The target was a transcriptional regulator from Bacilli that contains a diacylglycerol kinase catalytic domain, and the sequence used may cover just one domain of it. The site combined an exposed loop, the faces of neighbouring helices and a second loop nearby. The binder was an antibody Fv.

Target sequence: MERARVIYNPTSGKELIKRNLADILTILEKAGYEASAYATTSVPYSATNEARRAGQAGFDLVVAAGGDGTINEVVNGLAPLEKRPKMAIIPGGTTNDYARALKIPRDSVKAAAEVIFKKPDDKYGCR

Starting design: VH: QVQLQESGPGLVKPSQTLSLTCSFSGFSVSTSDINPGWIRQPSGKGLEWLAYILDDDKKHYNPSLKSRLTISKDTSKNQVSLKITSVTAADTAVYFCARANKKGFDYWGQGTLVTVSS VL: DIQMTQSTSSLSASVGDRVTITCRASQRIFNALAWYQQKPGKAVKLLIYYASKLESGVPSRFSGSGSGTDYTLTISSLQQEDFATYFCQQLVNDIATFGQGTKLEIK

The predicted pose of the binder on its target:
């Protein structure tokens, strides 16, 4: 079973992500993931370091859930990795952000492609 | 308007406990995503991080010094304190208070010199 | 345990020069790096975070770059007020580690 790690800012969007965390995890489980969550802390680079740790631990999907700062931190954590998990984004904001997460496929890392990822698709040698 | 000001003893004898206090103005030590802490610099040398307190009151210490360090926060006085037990000459340094945010240590005090001498 | 090395302890330069200060980590730190400026008798100042992002209020002549284990701070046109000691710091975990510092002096 593929593993997903939701990295979220618990205060983002007037706590919208925090209040909907159970639903987010349920959606991921219905999509076939063993899902878990990490609430970011005030430690410097909290989301960046957890994203890196999740990628190094072999998670298949990392979900950045929050505002632009949290999303950017997760991208920073995944970008330097040789073997990167797929990335999905749940923006902290309007009621529609939640529905967008429902449609994120395994290759949703494209949503973060503009940031630092200059590499070709990570399909080298995989087939 | 953010200001951090260290207060310390100046001179401490070996084997005693060094106690430092940092007073904050322009923000509360309870502010979300702000981690008050301490960094020191021996004369002519680099910076050494000692400790900080997270906004949920969890304490993080430099592992090499952890057994000798105690950091505490007093929200009513808007202060953070550090104690270092069993001091030696190696603890002679300028001591800075600073606050960490999500980017790093964004505001620092000007530092206070502490000399450990007989 | 991650060690941060600034191999150059002192660097001489003139106003207007382009200056590069380097920092090397003992293992990959994944851009979790900050740069600080220290002047005698002054509060230390955060310049760069996430390896390349400029802190608010810092002049645009300062920039950061690098990846993996090798990182640089660049001052594109040195000003009189830029003579100081510069420190890098890793932030890969909840333990902060600083480089030894590079002192930038007037030539």
């Amino acid at each position: 079973m593929e593993r997903a790690r939701v990295i979220y800012n618990p205060t983002s969007g007037k706590e919208l992500i925090k209040r909907n965390l159970a639903d987010i995890l349920t959606i991921l489980e219905k999509a076939g993931y063993e899902a878990s969550a990490y609430a970011t802390t005030s430690v410097p680079y909290s989301a960046t370091n957890e994203a890196r740790r999740a990628g190094q631990a072999g998670f298949d999907l990392v979900v950045a859930a929050g505002g632009d700062g949290t999303i950017n931190e997760v991208v920073n954590g995944l970008a330097p990795l040789e073997k990167r998990p797929k990335m999905a984004i749940i923006p902290g904001g309007t009621t529609n952000d939640y529905a967008r997460a429902l449609k994120i496929p395994r290759d949703s890392v494209k949503a973060a492609a503009e940031v630092i990822f200059k590499k070709p698709d990570d399909k080298y040698g995989c087939r | 308007q953010v200001q951090l000001q260290e207060s310390g003893p100046g001179l401490v004898k070996p084997s005693q406990t060094l106690s430092l206090t940092c007073s904050f103005s322009g923000f509360s030590v309870s502010t979300s995503d702000i981690n008050p802490g301490w960094i020191r610099q021996p004369s002519g040398k680099g910076l050494e991080w000692l400790a900080y307190i997270l906004d949920d009151d969890k304490k993080h210490y430099n592992p090499s010094l952890k057994s000798r360090l105690t950091i505490s926060k007093d929200t009513s006085k808007n202060q953070v304190s550090l104690k270092i037990t069993s001091v030696t000459a190696a603890d002679t340094a300028v001591y800075f208070c600073a606050r960490a945010n999500k980017k790093g240590f964004d505001y620092w005090g000007q530092g206070t010199l502490v000399t450990v001498s007989s | 345990d991650i060690q941060m090395t600034q191999s150059t302890s002192s660097l001489s330069a003139s106003v207007g020069d382009r200056v590069t200060i380097t920092c090397r980590a003992s293992q990959r730190i994944f851009n979790a790096l900050a740069w600080y400026q220290q002047k005698p008798g002054k509060a230390v100042k955060l310049l760069i975070y996430y390896a390349s992002k400029l802190e608010s209020g810092v002049p645009s002549r300062f920039s950061g770059s690098g990846s993996g284990t090798d990182y640089t701070l660049t001052i594109s046109s040195l000003q009189q007020e830029d003579f100081a000691t510069y420190f890098c710091q890793q932030l890969v975990n909840d333990i902060a580690t600083f480089g030894q510092g590079t002192k930038l002096e007037i030539k």

Every structure and outcome here reflects how a computer model saw the interface, and none was measured in a lab. We'll mark the antibody's heavy and light chains H: and L: and leave target residues unprefixed, numbering sequentially along each chain.

At the start, the heavy chain met the target loop from Ser42 to Tyr45. The light chain shared that loop and reached on to Asn49, Arg52 and Glu73 in the helices, and to Pro80 and Leu81 beyond.

## Candidate 1: H:Gly104Trp

We begin in CDR-H3, where H:Gly104Trp scored far below the starting design. The glycine had only grazed Pro44, and with tryptophan the antibody could not be placed reliably on the target. Perhaps the large ring had no room, or the loop needed glycine's backbone freedom.

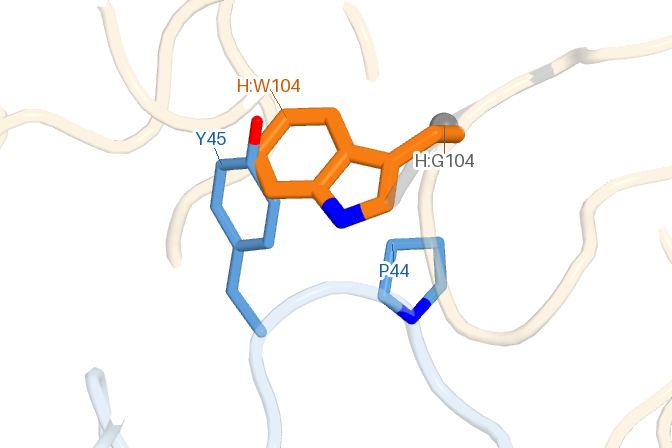
H:Gly104Trp laid onto the earlier design's pose near Pro44 and Tyr45, with the old side chain gray, the new one orange and target residues blue. Here and below, any dashes link polar atoms that lie close in one sampled model; only those that persist from model to model count as bonds in the text.

## Candidate 2: H:Asp33Gly

H:Asp33Gly, in CDR-H1, was predicted to weaken binding greatly. The aspartate had made only marginal contact with Ser42, yet without it no dependable complex emerged. So small a contact hardly explains the loss, though the aspartate may have helped shape its own loop.

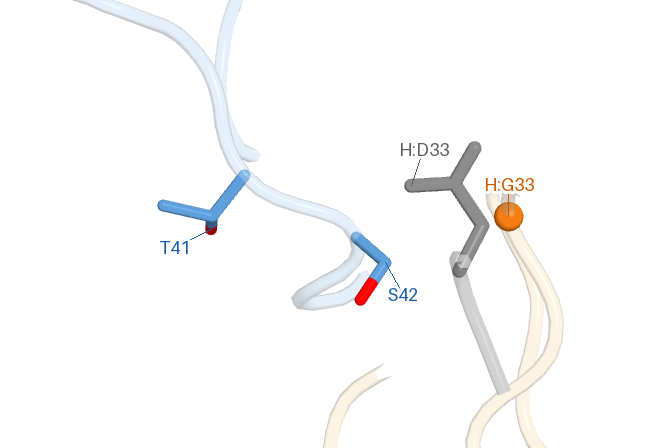
H:Asp33Gly beside the target's Thr41 and Ser42.

## Candidate 3: H:Asp55Leu

Over in CDR-H2, H:Asp55Leu scored below the starting design. The aspartate had rested against Ser42 and hydrogen-bonded to it through both backbone and side chain. With leucine, the binding arrangement became uncertain. A hydrocarbon side chain cannot accept a hydrogen bond from serine, which plausibly accounted for the drop.

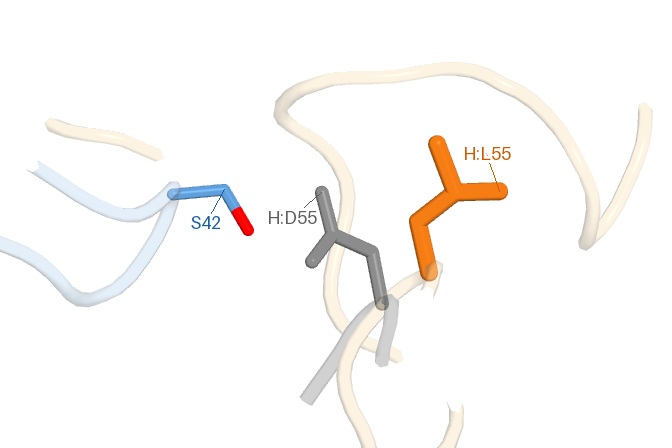
H:Asp55Leu next to the target's Ser42.

## Candidate 4: L:Leu33Asp

On the light chain, L:Leu33Asp in CDR-L1 was predicted to weaken binding sharply. The leucine had scarcely reached Tyr45, and the variant found no convincing position on the target. This residue usually points into an antibody's core, so a buried charge may have disturbed the loop's support.

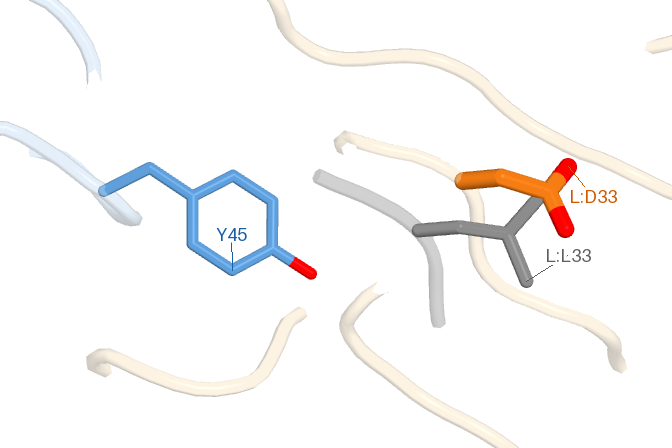
L:Leu33Asp shown with the target's Tyr45.

## Candidate 5: H:Leu54Met and L:Lys53Ser

H:Leu54Met in CDR-H2 and L:Lys53Ser in CDR-L2 together scored far below the starting design. The leucine had made a hydrophobic contact with Val43, while the lysine had just brushed Asn76. The variant's placement was unreliable, and we cannot tell which change was responsible.

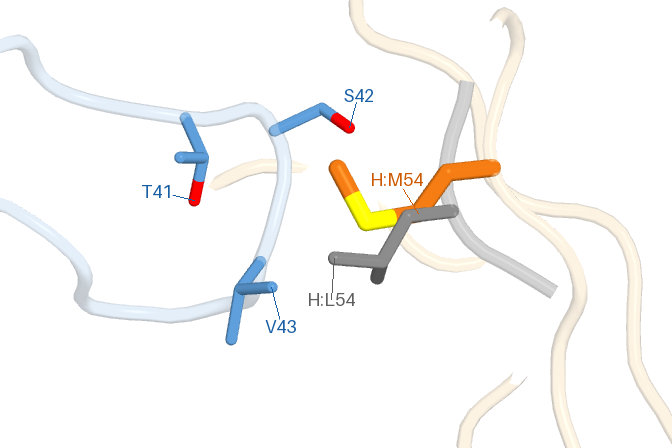
H:Leu54Met alongside the target's Thr41, Ser42 and Val43.

## Candidate 6: L:Phe30Gln

With L:Phe30Gln in CDR-L1, predicted binding was much weaker. The phenylalanine ring had lain against Arg52, Pro80 and Leu81, whereas glutamine left the docking in doubt. A flexible, polar side chain was probably a poor substitute for that broad, flat surface. The starting design remained the best design so far.

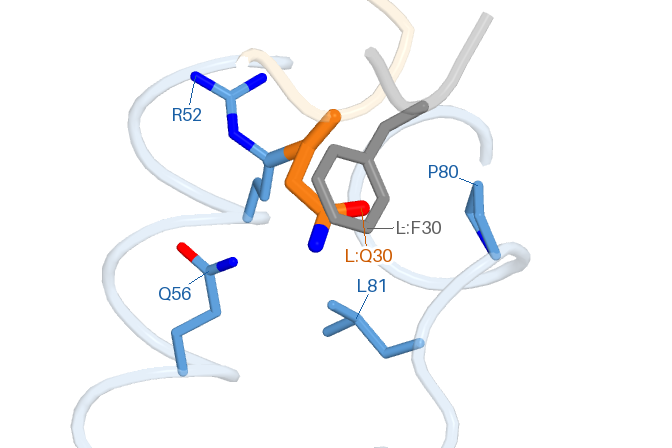
L:Phe30Gln among the target's Arg52, Gln56, Pro80 and Leu81.

## Candidate 7: L:Val92Tyr

L:Val92Tyr, in CDR-L3, was predicted to strengthen binding. Valine had held Asn49 and Arg52 through backbone hydrogen bonds alone. Tyrosine kept those, and its side chain also leaned on Arg52 and hydrogen-bonded to it.

Tyrosine suits arginine because it offers both a flat ring and a polar hydroxyl, and that pairing likely produced the gain. The change was carried forward.

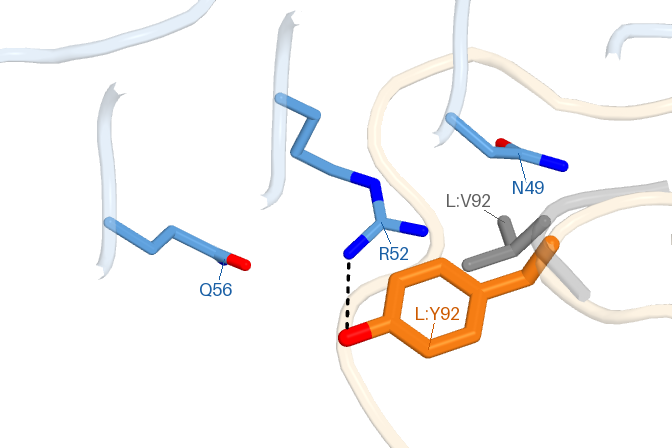
L:Val92Tyr with the target's Asn49, Arg52 and Gln56.

## Candidate 8: H:Lys59Thr and L:Ala32Val

Next, H:Lys59Thr in CDR-H2 and L:Ala32Val in CDR-L1 jointly scored above the best design so far. Neither lysine nor threonine at the heavy-chain position touched the target consistently. The light-chain valine sat against Tyr45, as alanine had, while nearby L:Phe30 lost its contact with Leu81.

Valine may have filled the space beside the tyrosine ring more fully, but neither change was tried alone, so neither can take the credit. Both were kept.

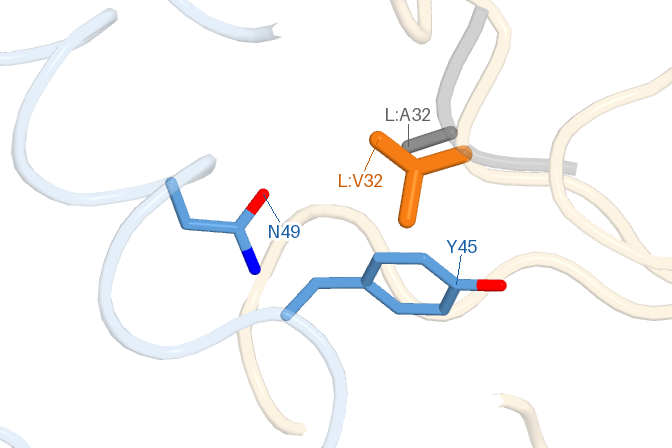
L:Ala32Val near the target's Tyr45 and Asn49.

## Candidate 9: L:Leu91Phe

Back in CDR-L3, L:Leu91Phe was predicted to strengthen binding further. Like leucine, phenylalanine nestled against Pro44 and Tyr45 and hydrogen-bonded to Asn49 through its backbone. The partners were unchanged, so they do not explain the gain, although an aromatic ring may fit proline and tyrosine rings more closely. This became the best design so far.

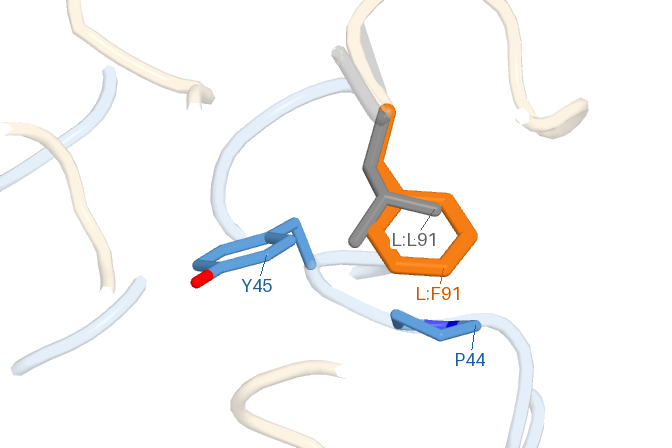
L:Leu91Phe beside the target's Pro44 and Tyr45.

## Candidate 10: H:Asp55Ser

H:Asp55Ser, in CDR-H2, scored below the best design so far. The aspartate's hydrogen bonds and close fit with Ser42 gave way to a glancing touch. Since both leucine and the small, polar serine fell short here, the position seemed to need aspartate's reach and its ability to accept hydrogen bonds.

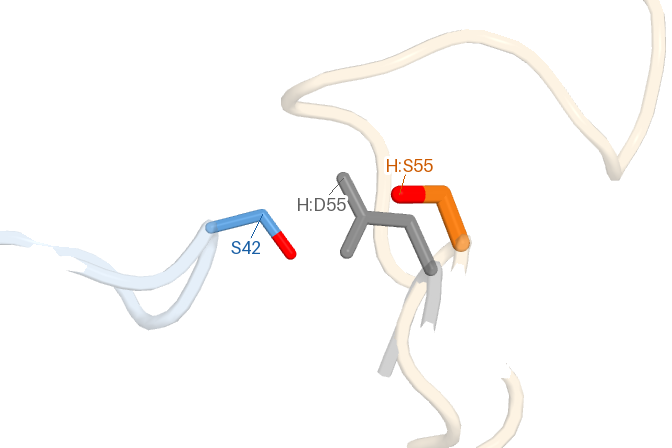
H:Asp55Ser shown with the target's Ser42.

## Candidate 11: L:Phe30Val

L:Phe30Val, in CDR-L1, was predicted to weaken binding severely. Valine still met Arg52 and Pro80, and it added Thr48. The heavy chain gained contacts too: H:Tyr52 with Val43, H:Leu54 with Thr41, and H:Ala100 with Pro44.

But notice what went missing. L:Tyr92 lost its backbone hydrogen bonds to Asn49 and Arg52, and L:Tyr50 lost its bond to the backbone of Asn76. Taken with the glutamine result, this suggested that the phenylalanine ring helped seat the light chain, and that extra contacts elsewhere could not compensate.

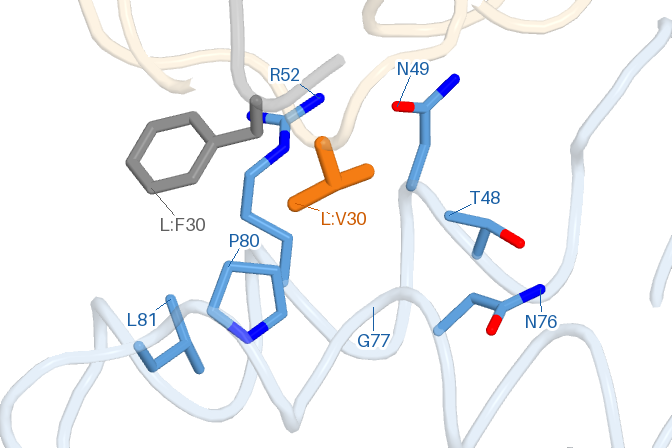
L:Phe30Val amid target residues including Thr48, Asn49, Arg52, Asn76 and Pro80.

## Candidate 12: L:Tyr49Phe

The framework change L:Tyr49Phe scored about level with the best design so far and was not adopted. Either ring only skimmed Tyr45, so the hydroxyl that was removed apparently contributed little.

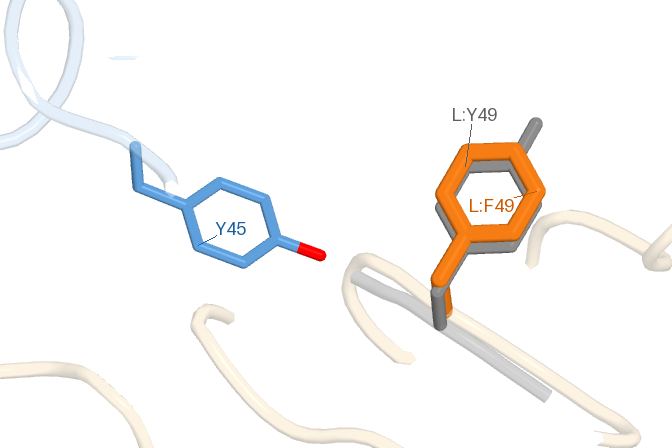
L:Tyr49Phe near the target's Tyr45.

## Candidate 13: H:Asp33Thr and L:Tyr50Arg

Combining H:Asp33Thr in CDR-H1 with L:Tyr50Arg in CDR-L2 gave far weaker predicted binding. The aspartate had lain at the fringe of Ser42. The tyrosine had pressed against Tyr45 and Asn76, bonding to the former through its own backbone and to the backbone of the latter. The variant yielded no trustworthy complex.

It is tempting to blame the loss of that well-connected ring. However, replacing H:Asp33 with glycine had been very costly by itself, so either change could have done the damage.

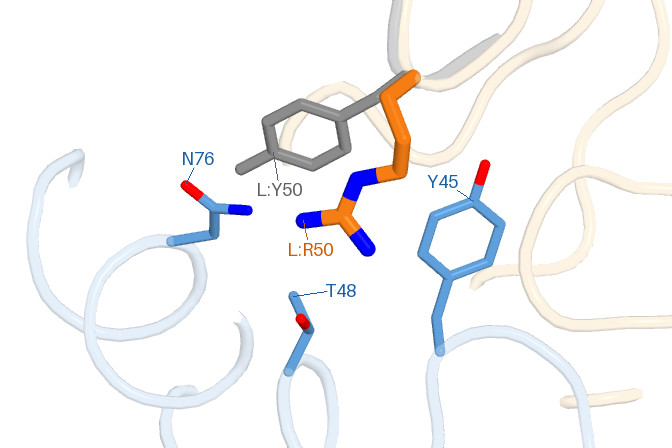
L:Tyr50Arg laid onto the earlier design's pose, with the target's Tyr45, Thr48 and Asn76.

## Candidate 14: L:Tyr49Trp

L:Tyr49Trp left predicted binding essentially unchanged, and tyrosine stayed. Even the larger ring made only faint contact with Tyr45. This framework position seemed too peripheral for the choice among aromatic residues to matter.

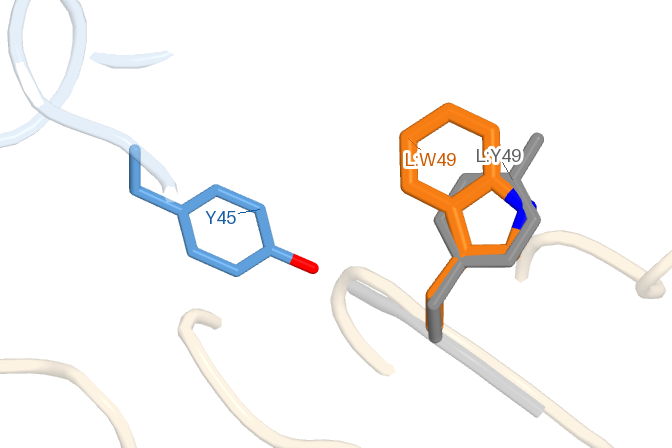
L:Tyr49Trp alongside the target's Tyr45.

## The final design and its interface

The best design overall was candidate 9, carrying H:Lys59Thr, L:Ala32Val, L:Leu91Phe and L:Val92Tyr. It scored far above the start, and its interface was modelled with confidence.

Final design: VH: QVQLQESGPGLVKPSQTLSLTCSFSGFSVSTSDINPGWIRQPSGKGLEWLAYILDDDKTHYNPSLKSRLTISKDTSKNQVSLKITSVTAADTAVYFCARANKKGFDYWGQGTLVTVSS VL: DIQMTQSTSSLSASVGDRVTITCRASQRIFNVLAWYQQKPGKAVKLLIYYASKLESGVPSRFSGSGSGTDYTLTISSLQQEDFATYFCQQFYNDIATFGQGTKLEIK

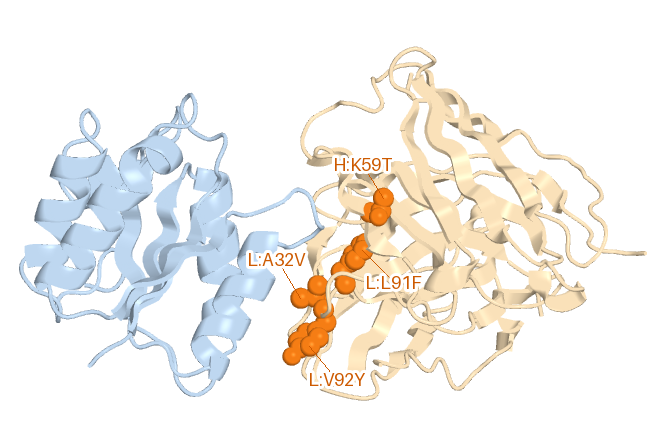
The whole final complex, with the target pale blue, the binder pale orange and side chains that differ from the start as orange spheres.

So what did this target want? The predictions favored aromatic side chains across the light chain: L:Phe91 against Pro44 and Tyr45, L:Tyr92 offering both ring and hydroxyl to Arg52, and L:Phe30 spanning Arg52 and Pro80. L:Tyr50 and the small, hydrophobic L:Val32 also flanked Tyr45, though neither was tested alone.

On the heavy chain, they favored a hydrogen-bonding aspartate, H:Asp55, which shared Ser42 with H:Asn35, while H:Leu54 and H:His60 covered Val43. The final model also held salt bridges from H:Lys102 to Glu73, L:Arg28 to Glu82 and L:Asp94 to Arg53, whose value went untested.

The predictions argued against trading away the ring of L:Phe30, replacing H:Asp55, putting great bulk at H:Gly104, placing a negative charge at L:Leu33 or reducing H:Asp33 to glycine. Those last three residues hardly touched the target, so slight contact was no sign that a position was free to change.